A tryptophan on a β-strand, with a tyrosine and several charged side chains nearby, marks this site on a WG repeat-containing protein from Spirosomataceae. The binder is a helical miniprotein of 69 residues. Every structure and binding effect here is computed, not measured.

Target, possibly one domain of the protein: MKNTLTIFLLLLICTAQTCSSQDQPKPVSSEYESCCGTQAVEFSYDKKRIYVPNVFTPNKDGVNDYFLPFVNDIVTDIWGFTIYSAVGDTILYQKPYCNSKMAIADYGWDGLRPDGSRYKGLFRYKMRVDDSEARKHIVGGQACAIICGSESEIFKTKAGCYYPIQAGKAGTVDKSIASAEKDCF

Starting binder: MSLFGGNPFILYEFLFDFEDDPSIDLSFLTEDDIREIEEGANELIRLVGPARRRRLERILREIQRRFRR

Structure prediction before any mutation:
């Protein structure tokens, strides 16, 4: 018994499927792909407490413009604070010595390369934190410099982003403080 | 050219290595290296707090003592 009529009806369902896909999410920039996440931002060694933000927005709006560590008063000195590009490990910023009593502009990185151009995306940092008993520890990690624009809108909702303004007491992050990036995202 | 090349990162790393292990061999140091150590340590002494200053002064005296033996 041959049943040939059923196959013929399945071929007539080809309709124009030109419904827009303009609602697709914007692609994340490759510079921002690895930003934030689960990377630790709080470090503790011999009662030293250090908060290192994992993002900042160097756009000169007076908020989150500098990348720097935030420490408790057990940390007396910071040695060799250095910022490297994520690719090629070029030195973006170096401070051979600083302490938490220095001005932010003398202590933090403003997001500029040595040639004065703005750095965008992932970077690595390293420093040696010290105390009055000369107990030194290396603190290192990754963070991101965000350039405000259409690609940065994902940071409105991206999880695990901690900004300089969220510095709490004594080398901690206060997650209850808003990022204060009103005009960036 | 001196061992440190006018680079405070190299110089400070040496000072800390010596602080952590004073038995480090110093026979490779030249007169120019010693002058650079003296200048760099004295610059740091103006920046740091009292406890670090006292440690730097001890380190500098010990390096000078061993170099002139």
């Amino acid at each position: 018994m041959k049943n040939t009529l059923t196959i013929f009806l399945l071929l007539l369902i080809c309709t124009a499927q030109t419904c827009s896909s303009q609602d697709q999410p914007k692609p994340v920039s490759s510079e921002y792909e690895s930003c934030c996440g689960t990377q630790a931002v709080e470090f503790s060694y011999d009662k030293k407490r250090i908060y290192v933000p994992n993002v900042f927005t160097p756009n000169k709006d007076g908020v989150n413009d500098y990348f720097l560590p935030f420490v408790n008063d057990i940390v007396t000195d910071i040695w060799g604070f250095t910022i490297y590009s994520a690719v090629g490990d070029t030195i973006l910023y170096q401070k051979p010595y600083c302490n938490s009593k220095m001005a932010i502009a003398d202590y933090g990185w403003d997001g500029l390369r040595p040639d004065g151009s703005r750095y965008k995306g992932l970077f690595r940092y390293k420093m040696r934190v010290d105390d009055s008993e000369a107990r030194k520890h290396i603190v290192g990690g990754q963070a991101c410099a965000i350039i405000c624009g259409s690609e940065s809108e994902i940071f409105k909702t991206k999880a695990g982003c901690y900004y300089p303004i969220q510095a709490g007491k004594a080398g901690t992050v206060d997650k209850s403080i808003a990022s204060a990036e009103k005009d960036c995202f | 050219m001196s061992l440190f090349g006018g680079n405070p990162f190299i110089l400070y790393e040496f000072l800390f290595d010596f602080e952590d292990d004073p038995s480090i061999d110093l026979s490779f140091l030249t007169e120019d290296d010693i002058r650079e150590i003296e200048e760099g340590a004295n610059e740091l002494i103006r920046l740091v707090g009292p406890a670090r200053r006292r440690r730097l002064e001890r380190i500098l005296r010990e390096i000078q003592r061993r170099f002139r033996r």

Replacements are always in the binder. Each mutant is made from, and compared with, the incumbent, the best design so far.

## Position 48

Problem: The binder's loop residue Val48 rests on target Tyr97. Is the target predicted to be bound less tightly after V48L?

Solution: Yes, far less tightly, and no reliable pose emerges. Leucine is also hydrophobic, but its longer side chain may not fit here.

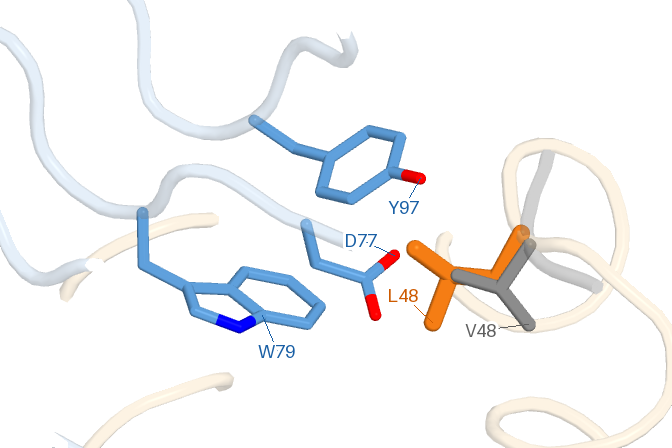
V48L overlaid on the earlier pose, with the old side chain gray, the new one orange, and target Asp77, Trp79 and Tyr97 blue. Only one of the repeated predictions is pictured each time, with dashes for its possible hydrogen bonds; the text goes by what most predictions agree on, which may be fewer bonds.

## Positions 13 and 51

Problem: Binder Glu13 forms a salt bridge with target Arg128, while Ala51 grazes target Ser132. What do E13V and A51L together do to predicted affinity?

Solution: They lower it sharply, leaving the docking uncertain. Lost charge pairing or added bulk could be responsible.

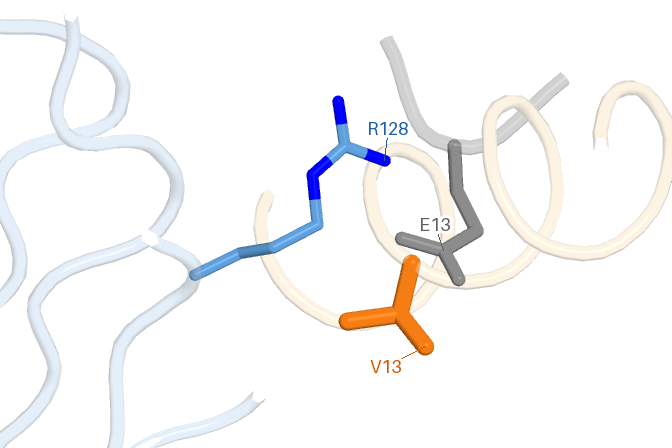
E13V beside target Arg128.

## Position 44

Problem: Leu44, in the binder's second helix, lies against target Trp79 and Tyr97. Does L44V reduce predicted binding?

Solution: Yes, it reduces it, and the binder has no clear placement. Valine probably falls short of the rings.

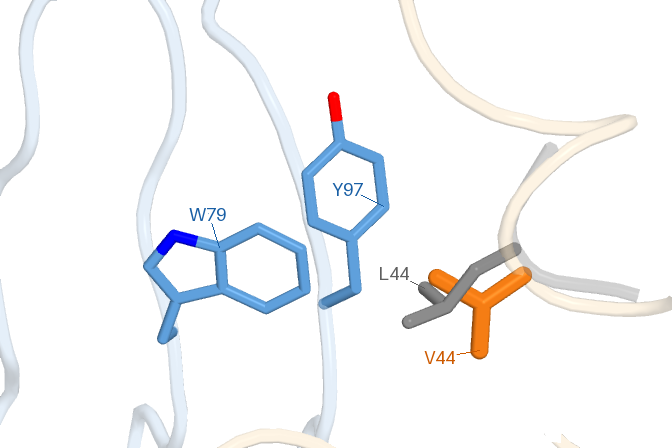
L44V overlaid on the earlier pose, near target Trp79 and Tyr97.

## Position 16

Problem: Phe16, in the binder's first helix, touches target Trp79 and Lys136. With F16L, would you expect a stronger or weaker binder?

Solution: Much weaker, with no dependable modelled complex. Leucine likely cannot replace the broad aromatic face.

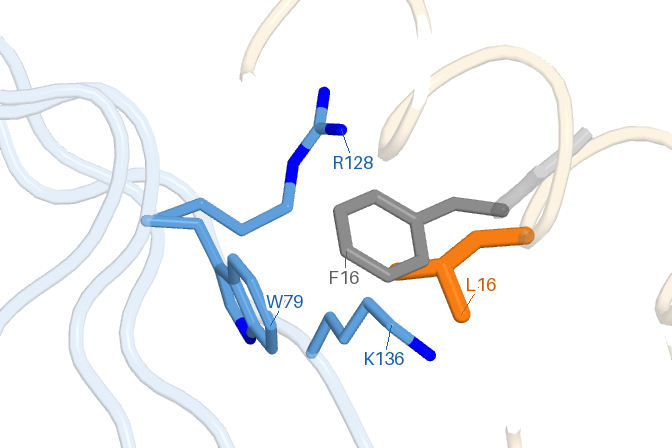
F16L overlaid on the earlier pose, near target Trp79, Arg128 and Lys136.

## Position 52

Problem: Arg52, in the binder's third helix, lies on target Trp79 and pairs with Asp130, though close to the target's positive Lys136. Will modelled binding be looser after R52P?

Solution: Yes, far looser, and the pose becomes doubtful. Proline gives up the salt bridge and may also distort the helix.

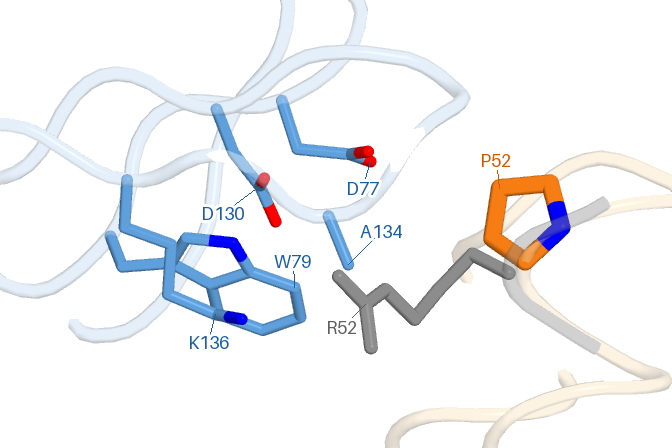
R52P overlaid on the earlier pose, near target Trp79, Asp130 and Lys136.

## Position 47

Problem: Leu47, late in the binder's second helix, contacts target Tyr97. Can you tell me what L47K does to predicted affinity?

Solution: It raises it, and this mutant becomes the incumbent. Lys47 still packs against Tyr97 and now hydrogen-bonds to it through its own backbone. Binder Val48 gains contact with target Asp77 and Trp79, and the backbone of binder Gly49 bonds to Asp77. Lysine's hydrocarbon stem may preserve the packing while the adjoining loop settles closer.

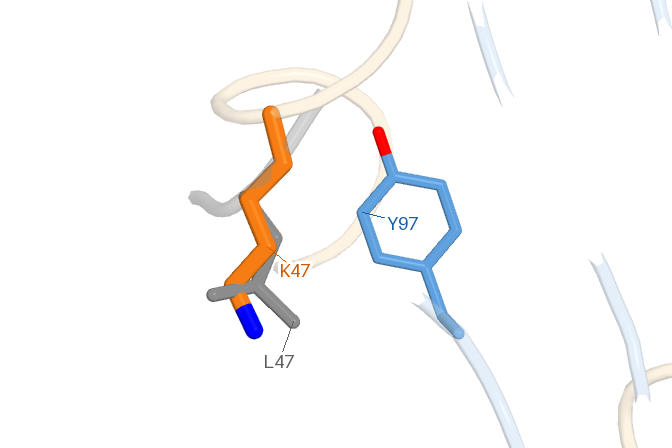
L47K beside target Tyr97.

## Position 52

Problem: Binder Arg52 keeps its earlier neighbours and now also touches target Ala134 and hydrogen-bonds to its backbone. Does R52K reduce computed binding?

Solution: Yes, greatly, and no convincing pose remains. Positive charge alone seems insufficient: arginine's flat guanidinium group can donate hydrogen bonds in several directions.

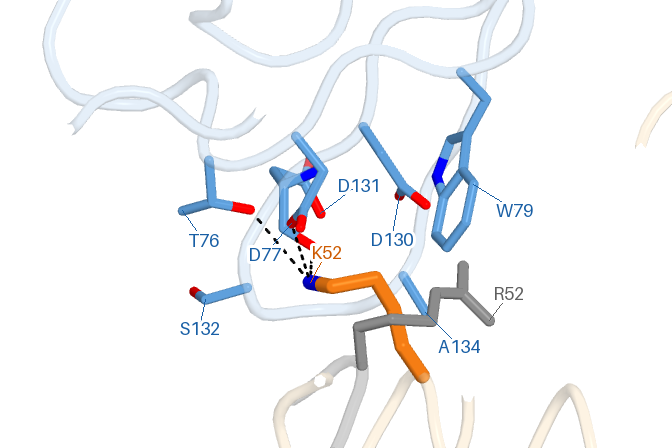
R52K near target Trp79, Asp130 and Ala134.

## Positions 12 and 16

Problem: Binder Tyr12 lies on target Trp79 and Pro96, and Phe16 on target Trp79 and Lys136. Would Y12F with F16T make a stronger or weaker predicted binder?

Solution: Much weaker, with unresolved docking. Losing the ring at 16 would fit the F16L result, but the missing hydroxyl at 12 cannot be judged separately.

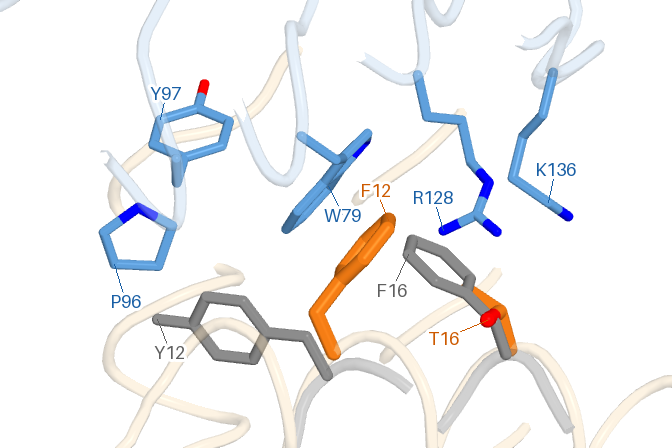
Y12F and F16T overlaid on the earlier pose, near target Trp79, Pro96 and Lys136.

## Position 44

Problem: In the incumbent carrying Lys47, Leu44 still meets target Trp79 and Tyr97. Is the target predicted to be held less tightly after L44V here?

Solution: Yes, far less tightly, again without a trustworthy pose. Leucine's reach appears to matter in both backgrounds.

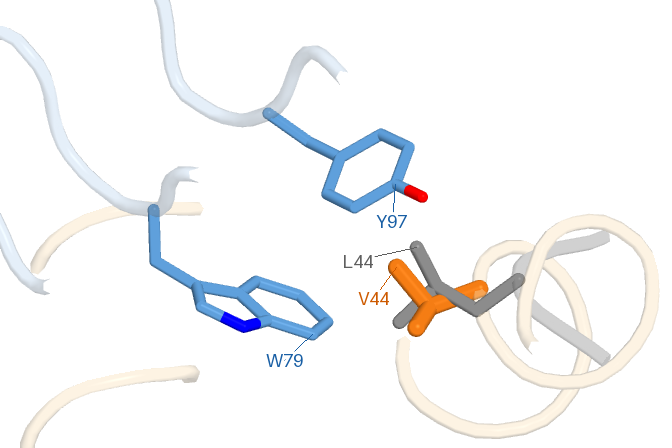
L44V beside target Trp79 and Tyr97.

## Position 9

Problem: Phe9, in the binder's first helix, nestles against target Gly80, Gln94, Lys95 and Pro96. What does F9W do to expected affinity?

Solution: It lowers it steeply, and the model cannot place the binder with confidence. The double ring may be too large for this spot.

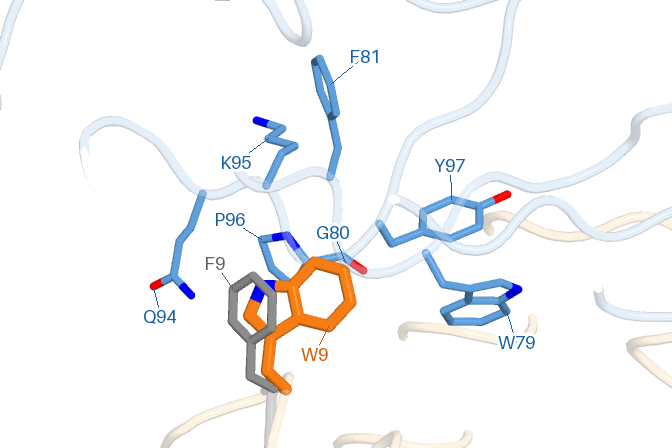
F9W overlaid on the earlier pose, near target Gly80, Gln94, Lys95 and Pro96.

## Position 9

Problem: Binder Phe9 still covers that patch around target Gly80 and Pro96. Does F9Q reduce predicted binding?

Solution: Yes, by a wide margin, leaving no settled arrangement. A polar amide is probably a poor substitute for nonpolar packing.

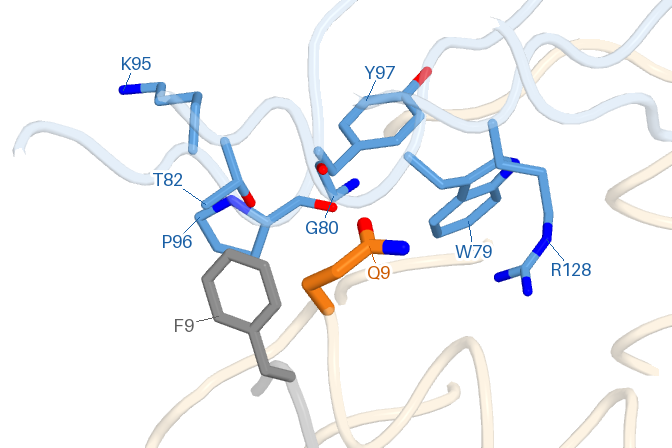
F9Q overlaid on the earlier pose, near target Gly80, Lys95 and Pro96.

## Position 52

Problem: Binder Arg52 links target Trp79, Asp130 and Ala134. If R52H were made, would you expect a stronger or weaker binder?

Solution: Far weaker, with no credible modelled pose. Histidine is shorter and mostly neutral, so it is unlikely to sustain the bridge to Asp130.

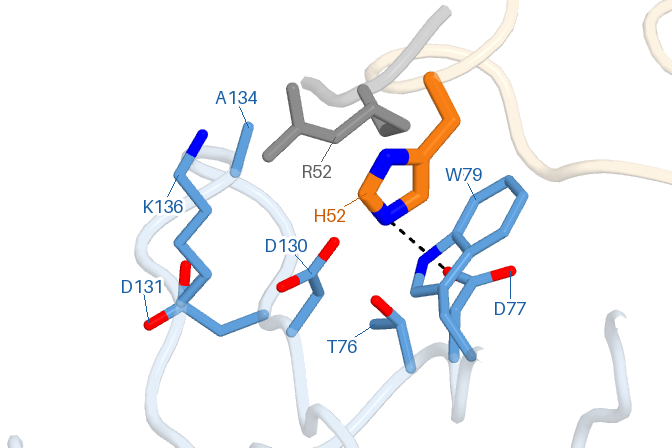
R52H near target Trp79, Asp130 and Ala134.

## Position 55

Problem: Arg55, in the binder's third helix, now touches only target Ala134. Will predicted binding be less tight after R55K?

Solution: No, tighter, and the replacement is kept. Lys55 touches the same alanine, so the contacts do not explain the gain.

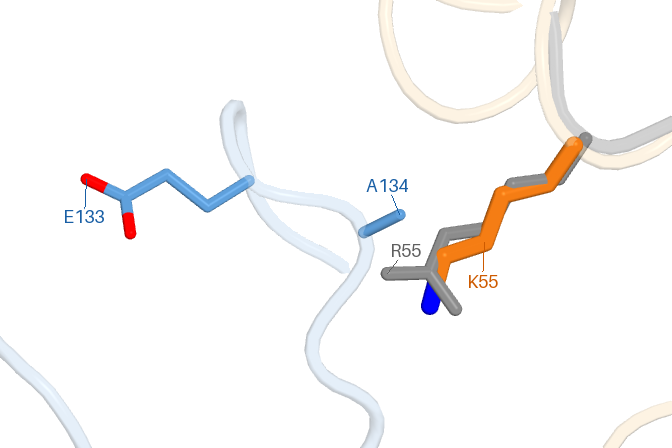
R55K beside target Glu133 and Ala134.

## Positions 9 and 28

Problem: Binder Phe9 contacts target Gly80, Gln94, Lys95 and Pro96, while loop residue Phe28 has no lasting target contact. What do F9I and F28P do to computed affinity?

Solution: They raise it, and both enter the incumbent. Ile9 keeps all but Lys95, and Pro28 stays off the interface. Binder Lys55 gains a hydrogen bond to the backbone of target Ala134, while Val48 loses target Asp77 and Tyr97, and Gly49 loses its bond to Asp77. Compact, nonpolar isoleucine may suit the patch, or proline may stiffen the loop; neither can be credited alone.

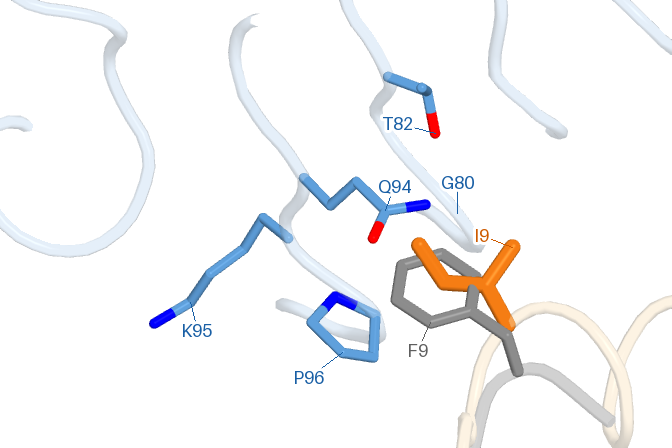
F9I near target Gly80, Gln94 and Pro96.

## Position 19

Problem: Glu19, in the binder's first helix, forms a salt bridge with target Lys136. Does E19K reduce modelled binding?

Solution: Yes, severely, and the docking loses definition. Reversing the charge presumably turns attraction into repulsion.

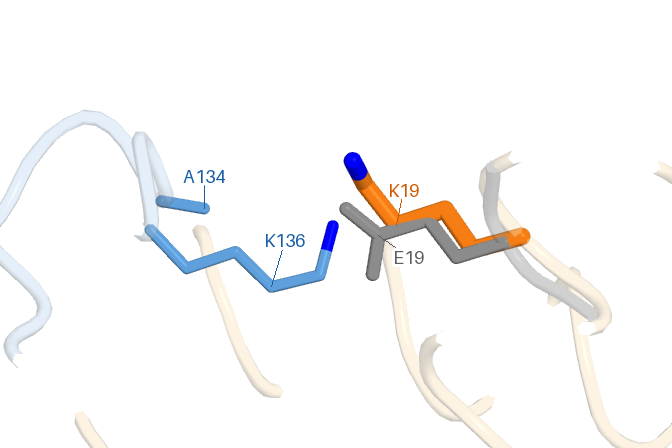
E19K overlaid on the earlier pose, near target Ala134 and Lys136.

## Position 41

Problem: Ala41, in the binder's second helix, makes no consistent target contact. Would you predict a stronger or weaker binder with A41V?

Solution: Stronger, and the replacement is carried forward. Val41 also stays clear of the target, but binder Val48 regains target Tyr97. The effect may be indirect, through packing within the binder.

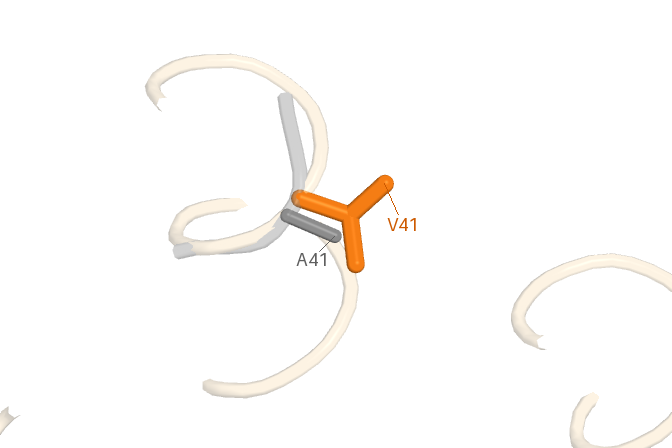
A41V, with no target residue close enough to draw.

## Positions 52 and 55

Problem: Binder Arg52 meets target Trp79 and Asp130, and both it and Lys55 touch target Ala134 and bond to its backbone. Is the target expected to be bound less tightly after R52S with K55P?

Solution: Yes, far less tightly, with no secure pose. Losing arginine fits the other results at 52, though proline may also disrupt the helix.

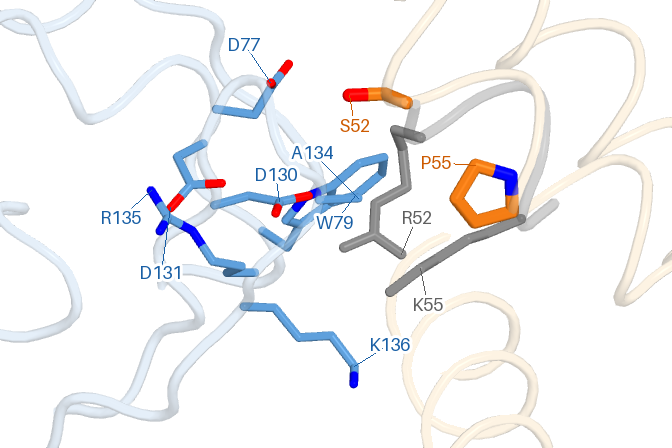
R52S and K55P overlaid on the earlier pose, near target Trp79, Asp130 and Ala134.

## What the target wants

The best design carries F9I, F28P, A41V, L47K and R55K. It has a confidently modelled interface and is predicted to bind far better than the start.

Final binder: MSLFGGNPIILYEFLFDFEDDPSIDLSPLTEDDIREIEEGVNELIRKVGPARRRKLERILREIQRRFRR

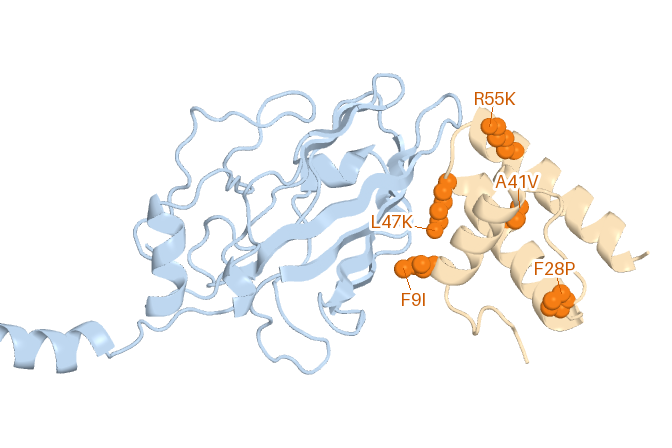
The final complex, with the target pale blue, the binder pale orange and side chains that differ from the start as orange spheres.

The predictions favor surrounding target Trp79 with binder Tyr12, Phe16, Leu44, Val48 and Arg52. They prefer a ring at 16, leucine's reach at 44 and compact valine at 48. At 52 they favor arginine, which also engages target Asp130 and Ala134. Position 9, against target Gly80 and Pro96, suits a nonpolar side chain no larger than phenylalanine.

Acidic residues on the first helix complement the target's positive charges: binder Glu13 pairs with Lys126 and Arg128, Asp17 with Arg128, and Glu19 and Asp20 with Lys136. Of these acids, only Glu19 is tested alone. Lysine is favored at 47, against target Tyr97, and at 55, against Ala134, as is valine at 41, away from the interface.

The predictions argue against shrinking 16 or 44, enlarging 48, placing tryptophan or glutamine at 9, reversing the charge at 19, or exchanging Arg52, even for lysine.